Engineer: What surface does this minibinder cover? The target is a bacterial PRD domain-containing protein: MKAVSVVTIKKELKHRSSEELLELCLRLSKFKKENKELLTYLLFESHDETGYIETVKAEIDEQFQTINTNSYFYIKKSVRKILRNIKKYARYSLKKETEVELLLHFCTALKDFEPSIFKNITLNNIYDRQIIAIKKIVSNLHEDLQYDYNLILEELEEVSYNSKIFKL

The starting binder has 65 residues: NLQRIRELRAIIIILYQVIPILKRIGGDEADREIEMTYDTIDDKQDEVELLEMQERARRRNGLPN

The predicted pose of the binder on its target:
Amino acid sequence: MKAVSVVTIKKELKHRSSEELLELCLRLSKFKKENKELLTYLLFESHDETGYIETVKAEIDEQFQTINTNSYFYIKKSVRKILRNIKKYARYSLKKETEVELLLHFCTALKDFEPSIFKNITLNNIYDRQIIAIKKIVSNLHEDLQYDYNLILEELEEVSYNSKIFKL
Amino acid sequence: NLQRIRELRAIIIILYQVIPILKRIGGDEADREIEMTYDTIDDKQDEVELLEMQERARRRNGLPN
Repeated sequence: MKAVSVVTIKKELKHRSSEELLELCLRLSKFKKENKELLTYLLFESHDETGYIETVKAEIDEQFQTINTNSYFYIKKSVRKILRNIKKYARYSLKKETEVELLLHFCTALKDFEPSIFKNITLNNIYDRQIIAIKKIVSNLHEDLQYDYNLILEELEEVSYNSKIFKL
Repeated sequence: NLQRIRELRAIIIILYQVIPILKRIGGDEADREIEMTYDTIDDKQDEVELLEMQERARRRNGLPN
């Protein structure tokens, strides 16, 4: 069974009462956790983007603290899960700076992680790919923002480059 | 384990071929699909690594025949 188009949904929603729309929103929020989280962001967090970012950064830190460090296999799976969560939280926001802030925090946590992520090719590749992704987003931001972010990116790149030199 | 390793490596090769196609399409949706593709590649590579570690341990501890 196919869903109707967003245009068709919009046309139908315009005919519904405020009470009907409330009930639809409540039903959607109960259907999936991500719907509830998006609605929470839109209603309660979007006016304080800095607060949202700090809340998510604290959650990222907590997730890193709970990683099973007994092997790189477990570390890799946990790190990939954290990254998927970050992409999700960034997607709730309409501001591109939010994704930059969260990914920079992620990369900083990775570079400081023990045991070193640079001893594992998968983790090193994740780190390098996120640096590239951040650079792409930053290049589309206002020039004033680019300068500060690029300084941070240069430091993060230097850590990866130095890890490869000293391993050789 | 060796047959599974070969299957996973073939899948990884195919997934890597998707990346440049998505880069040519461009845009925010293509960028998200690239990230998802890398995540899938990383998952398959983790499984290969686990299977290879198991195979190495088997050879070190195994008797001939």

Analyst: It covers a helical surface rich in lysine and arginine, including the target's Lys76, Arg80, Arg84, Lys87, Arg91 and Arg129, with nonpolar Phe73, Leu83 and Ile126 among them. The binder meets it with its second helix. All structures and binding effects here are computed, not measured.

Engineer: With the starting design as the reference, what does Asp42Ala do?

Analyst: The binder's Asp42 lies against the target's Arg80 and Thr122 and forms a salt bridge with Arg129. With alanine, predicted affinity is about the same, so the reference stays. Ala42 keeps only the Arg80 contact. The binder's Asp46 gains a salt bridge to the target's Lys77, which may offset losses here and elsewhere.

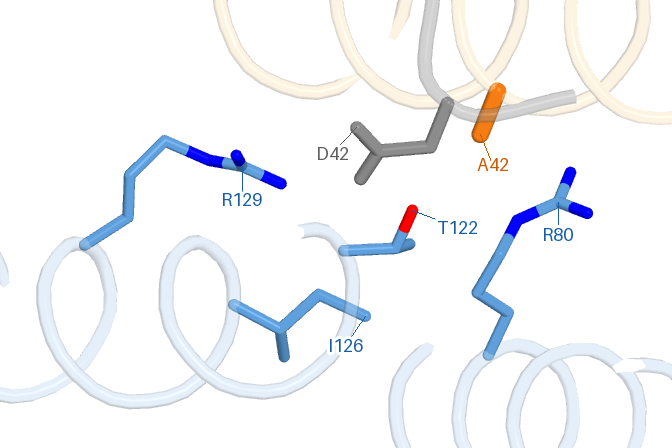
Asp42Ala, with the old side chain in gray, the new one in orange, and target residues Arg80, Thr122, Ile126 and Arg129 in blue. The close-ups each come from a single predicted structure, whose polar contacts are dashed; some don't hold up in repeat predictions, and the text doesn't count them.

Engineer: What about Glu49Asp?

Analyst: The binder's Glu49 pairs with the target's Lys76. This substitution is predicted to weaken binding, and the mutant cannot be placed reliably on the target. Aspartate keeps the charge but is one carbon shorter, so reach may be the problem.

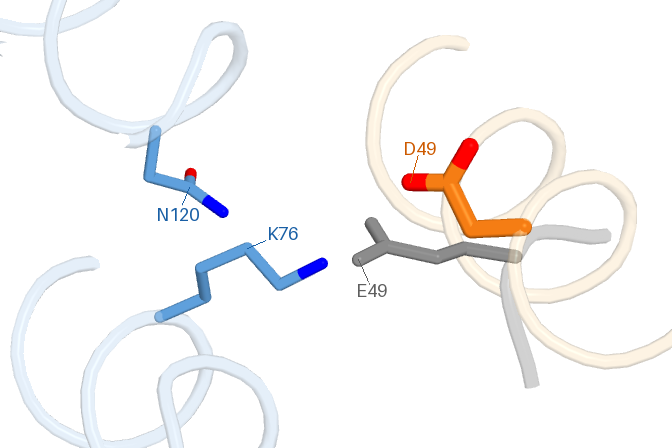
Glu49Asp beside the target's Lys76 and Asn120.

Engineer: And Asp31Lys together with Leu50Met?

Analyst: The binder's Asp31 forms a salt bridge with the target's Lys136, while Leu50 rests against the target's Phe73. This mutant is expected to be a much weaker binder, with no dependable bound arrangement. Repulsion between Lys31 and Lys136 is plausible, but the effects of the two substitutions cannot be separated.

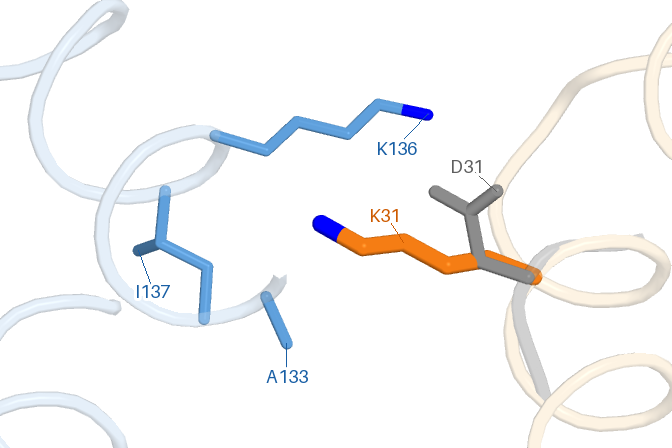
Asp31Lys, with the mutant laid onto the reference's pose, near the target's Ala133, Lys136 and Ile137.

Engineer: What happens with Arg32Tyr?

Analyst: The binder's Arg32 lies against the target's Arg91, putting like charges close together. Tyrosine is predicted to strengthen binding, and this mutant becomes the reference. Tyr32 contacts both Lys87 and Arg91 of the target. The binder's Glu29 now pairs with Arg91, and its Glu35 gains contacts with the target's Leu83 and Arg129. The ring probably removes repulsion while offering a broad face to the long basic side chains.

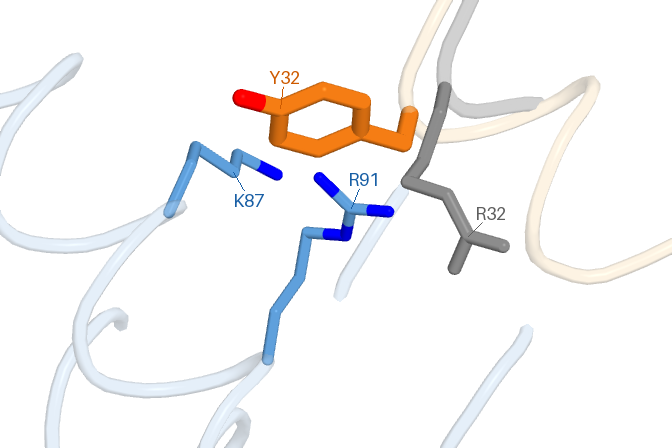
Arg32Tyr beside the target's Lys87 and Arg91.

Engineer: With Tyr32 carried forward, how does Glu35Met fare?

Analyst: The binder's Glu35 touches the target's Leu83 and Lys87, forms a salt bridge with Arg129 and hydrogen-bonds to Gln130. Predicted affinity is lower with methionine. Met35 retains only the Lys87 contact, and the pairing of binder Glu29 with target Arg91 also goes. A nonpolar chain apparently cannot make up for the carboxylate's polar interactions.

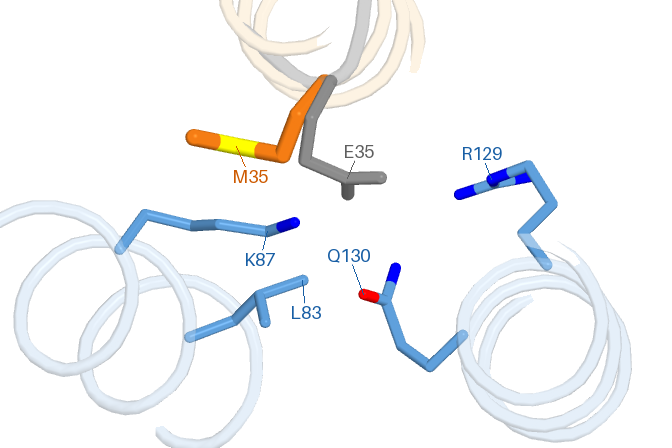
Glu35Met among the target's Leu83, Lys87, Arg129 and Gln130.

Engineer: What about Met36Glu, next door?

Analyst: In the reference, the binder's Met36 leans on the target's Lys87. The substitution is predicted to weaken binding greatly, and the modelled complex is too uncertain to read contacts from. An acid near lysine might seem suitable, but methionine may be supplying nonpolar contact with the lysine's carbon chain, which glutamate does poorly.

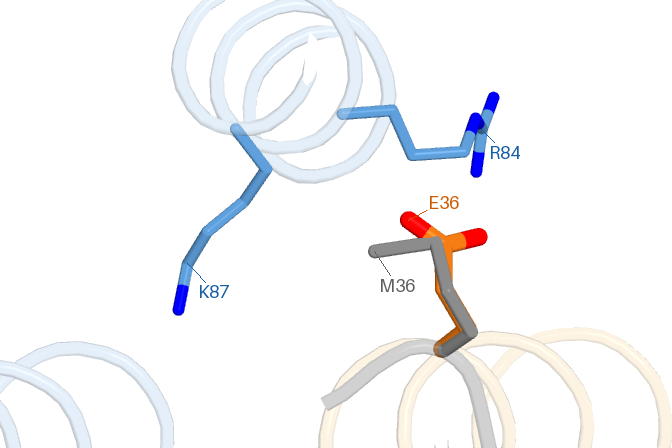
Met36Glu near the target's Arg84 and Lys87.

Engineer: What does Asp42Glu do?

Analyst: The binder's Asp42 still touches the target's Arg80 and Thr122 and pairs with Arg129. The mutant is expected to be a stronger binder and becomes the reference. Glu42 keeps all those interactions and also reaches the target's Ile126. Its extra carbon likely adds packing without sacrificing the salt bridge.

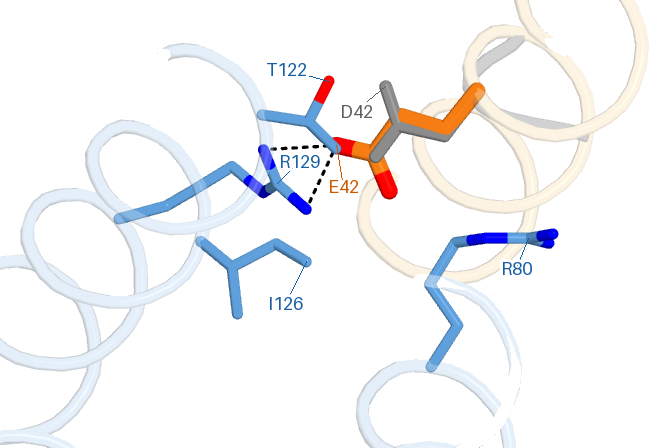
Asp42Glu among the target's Arg80, Thr122, Ile126 and Arg129.

Engineer: The reference now has Tyr32 and Glu42. What about Asp28Ser?

Analyst: The binder's Asp28 forms a salt bridge with the target's Lys96. Predicted affinity is essentially unchanged, and the reference keeps aspartate. Ser28 makes no lasting target contact, suggesting that this bridge at the edge of the site contributes little.

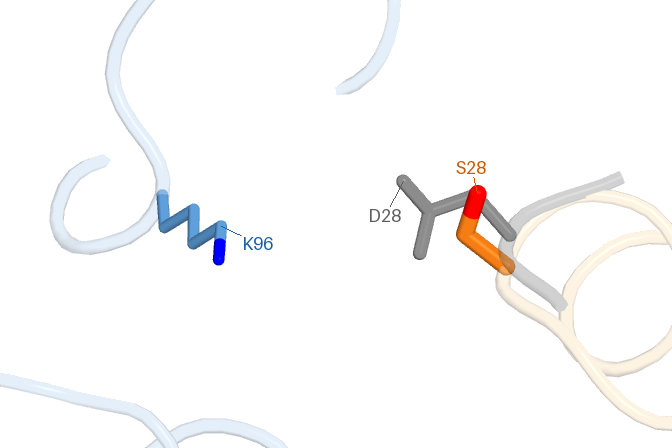
Asp28Ser near the target's Lys96.

Engineer: And Ala57Leu?

Analyst: Ala57 sits farther along the binder's second helix, without any consistent target contact. The mutant is expected to bind about as well as the reference and is not kept. Leu57 does not engage the target either, so the added bulk presumably has nothing to act on.

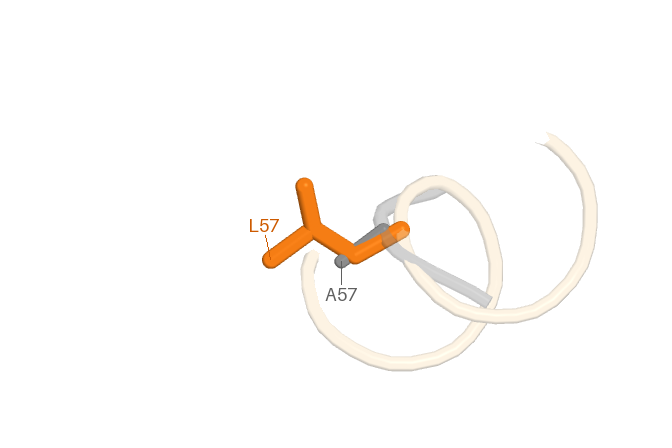
Ala57Leu, with no target residue close enough to be drawn.

Engineer: How does Tyr32Asp compare?

Analyst: The binder's Tyr32 rests against the target's Lys87 and Arg91. Predicted affinity is far lower with aspartate. Asp32 holds neither residue, and the binder's Glu35 and Met36 lose their respective contacts with the target's Leu83 and Lys87. Complementary charge seems a poor replacement for the ring's surface.

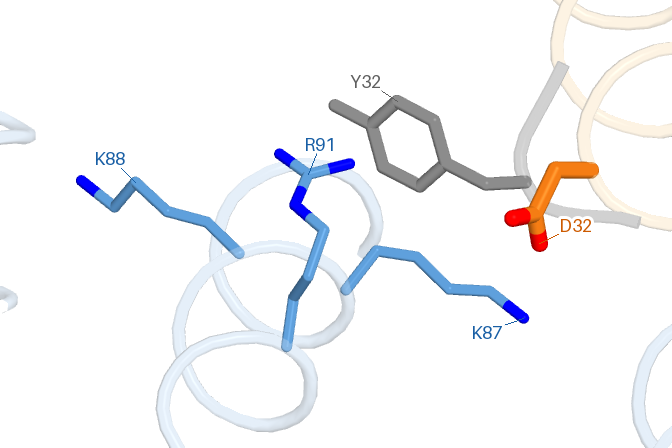
Tyr32Asp near the target's Lys87, Lys88 and Arg91.

Engineer: What happens with Asp43Leu?

Analyst: The binder's Asp43 makes a salt bridge with the target's Arg80. Leucine is predicted to weaken binding sharply. Leu43 only grazes Arg80, and the binder's Asp39 loses its own bridge to that arginine. This probably leaves Arg80 short of charge partners within the interface.

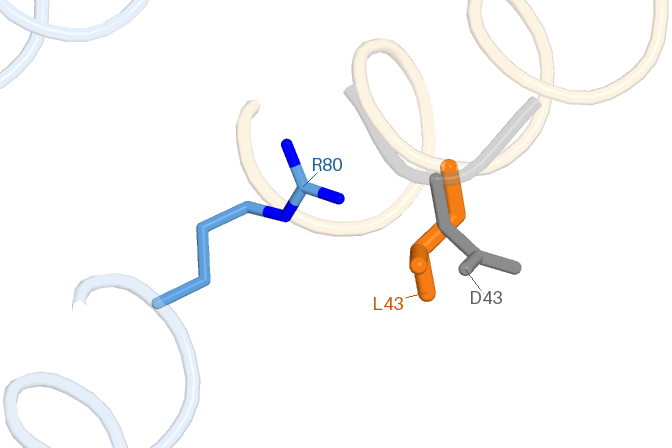
Asp43Leu beside the target's Arg80.

Engineer: What about Glu42Tyr?

Analyst: The binder's Glu42 contacts the target's Arg80, Thr122 and Ile126 and pairs with Arg129. This mutant is expected to be a weaker binder. Tyr42 preserves the packing but cannot form the salt bridge, which suggests that glutamate's advantage comes from reach and charge together.

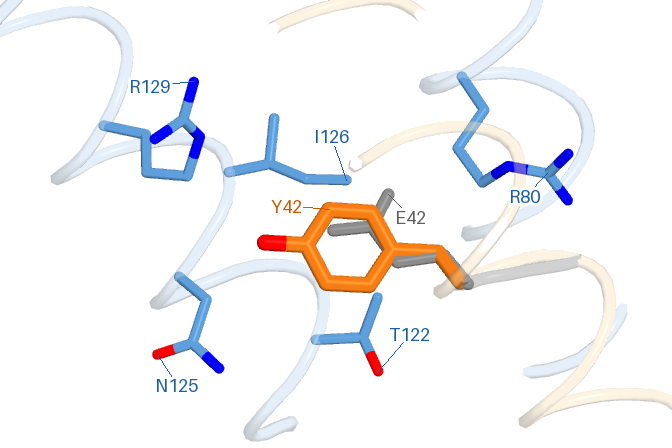
Glu42Tyr among the target's Arg80, Thr122, Asn125, Ile126 and Arg129.

Engineer: And Glu42Lys?

Analyst: This replaces the same glutamate, which lies between the target's Arg80 and Arg129. Predicted affinity is much lower, and no trustworthy placement of the binder emerges. A positive side chain would likely be repelled by both arginines.

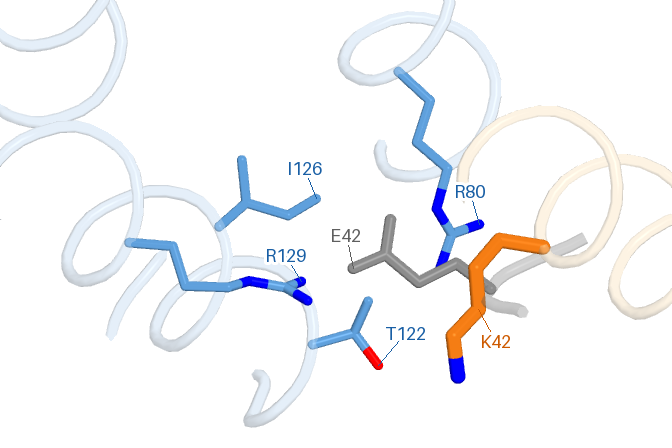
Glu42Lys with the target's Arg80, Thr122, Ile126 and Arg129.

Engineer: What does Tyr32Ile do?

Analyst: It exchanges the ring lying against the target's Lys87 and Arg91 for a branched aliphatic chain. The substitution is predicted to weaken binding by a large margin. Ile32 just brushes Arg91, and the binder's Glu35 and Met36 again lose packing. Hydrophobicity alone appears insufficient, so tyrosine's length and flat shape probably matter.

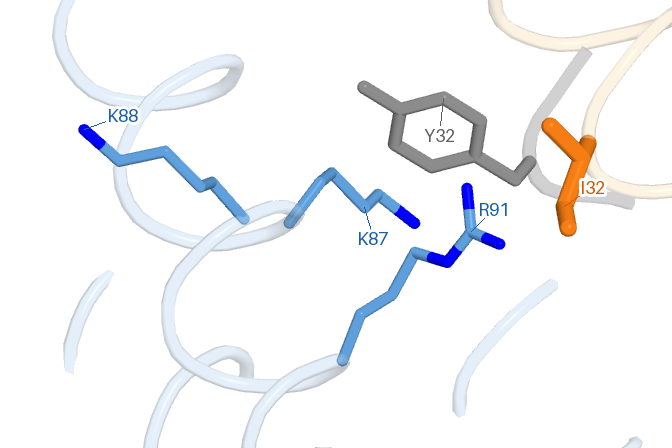
Tyr32Ile near the target's Lys87, Lys88 and Arg91.

Engineer: How does Met36Gln fare?

Analyst: The binder's Met36 lies along the target's Lys87. With glutamine, predicted affinity is lower. Gln36 finds no stable partner on the target, and the binder's Glu35 loses touch with the target's Leu83. Together with the glutamate result, this suggests a preference for a nonpolar chain, with a neutral amide costing less than an acid.

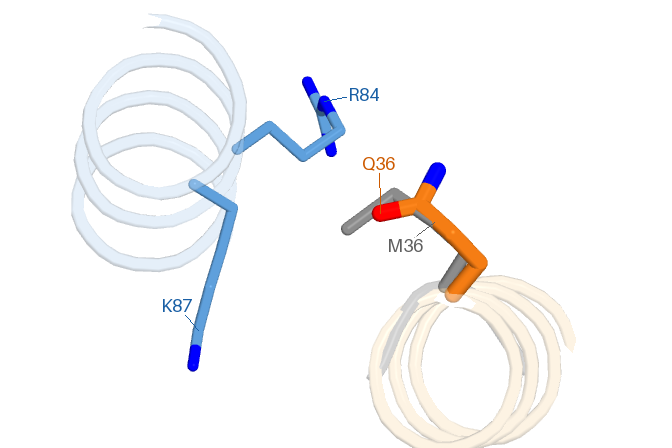
Met36Gln near the target's Arg84 and Lys87.

Engineer: And Tyr32Glu?

Analyst: Here a flexible acid replaces the tyrosine that contacts the target's Lys87 and Arg91. The mutant is expected to be a far weaker binder. Glu32 has no persistent target contact, and the binder's Asp28, Glu35 and Met36 all lose interactions, although its Glu49 picks up the target's Phe73. As with aspartate and isoleucine, removing the ring seems to unsettle neighboring contacts.

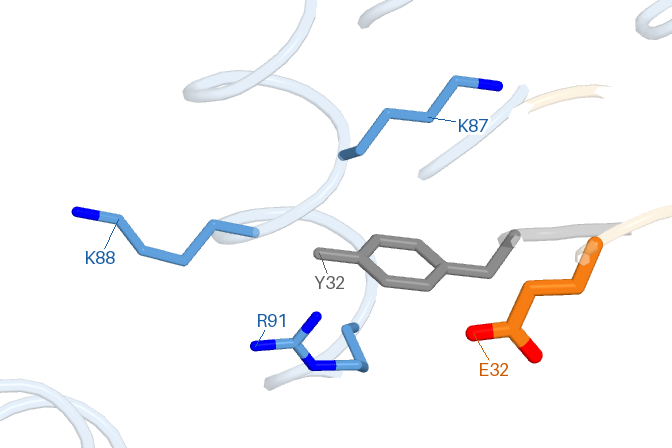
Tyr32Glu near the target's Lys87, Lys88 and Arg91.

Engineer: What about Thr37Asn together with Asp39Leu?

Analyst: The binder's Thr37 has no regular target contact, while its Asp39 forms salt bridges with the target's Arg80 and Arg84. The pair is predicted to strengthen binding, and this mutant becomes the reference. Asn37 stays unengaged, but Leu39 nestles against the target's Arg80, Leu83 and Arg84. Arg84 gains a hydrogen bond with the binder's Thr40 and a salt bridge with its Asp43. Meanwhile, binder Glu35 loses target Leu83, and binder Glu49 loses target Lys76. Leucine plausibly covers a nonpolar patch while its neighbors satisfy the charges, though neither substitution is assessed alone.

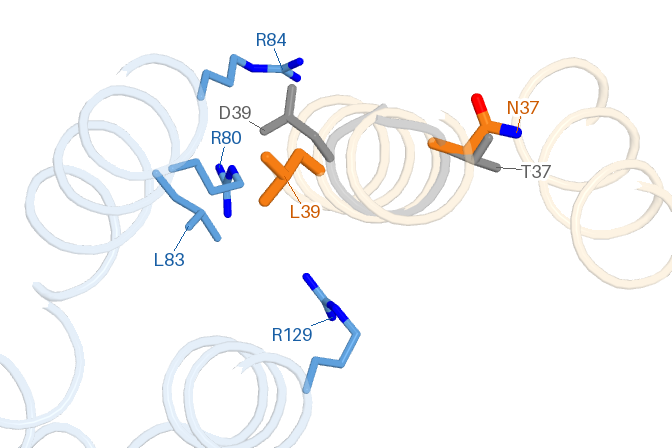
Asp39Leu and Thr37Asn, with the target's Arg80, Leu83, Arg84 and Arg129.

Engineer: Which design comes out best overall?

Analyst: The one combining Arg32Tyr, Thr37Asn, Asp39Leu and Asp42Glu, whose predicted affinity is far higher than the starting design's. Its interface is modelled with confidence, and its sequence is: NLQRIRELRAIIIILYQVIPILKRIGGDEADYEIEMNYLTIEDKQDEVELLEMQERARRRNGLPN

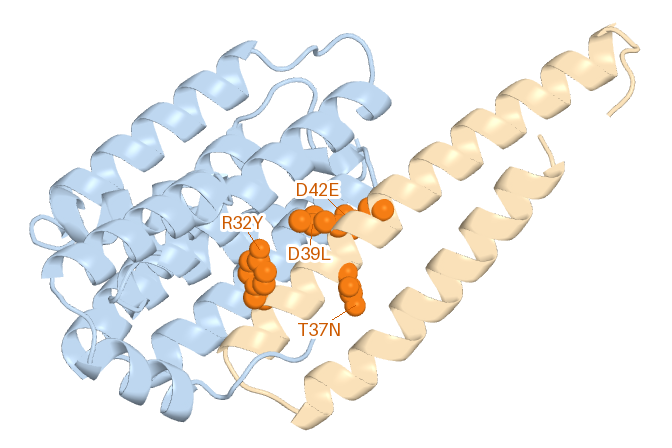
The whole final complex, with the target in pale blue, the binder in pale orange and the side chains that differ from the start as orange spheres.

Engineer: So what does this target want from a binder?

Analyst: The predictions favor a helix that pairs acids with the target's positive groups and lays uncharged side chains along their carbon stems. The favored binder acids are Glu35 facing the target's Arg129 and Gln130, Glu42 reaching Arg129 and Ile126, and Asp43 facing Arg80 and Arg84. The binder's Glu29, Asp31 and Asp46 also form salt bridges, though no mutant isolates their contributions.

For packing, the predictions favor the binder's aromatic Tyr32 against the target's Lys87 and Arg91, and nonpolar Met36 against Lys87. Binder Leu39 over target Leu83 also looks favorable, at least alongside Asn37. Binder positions 28 and 57 appear to matter little.

They disfavor positive charge at binder positions 32 and 42, an acid or isoleucine in place of Tyr32, and polar replacements for Met36. They also argue against trading the acids at 35, 42 and 43 for bulky uncharged residues, or shortening Glu49. Even on this positive surface, an acid is predicted to help only where it reaches a partner without displacing useful packing.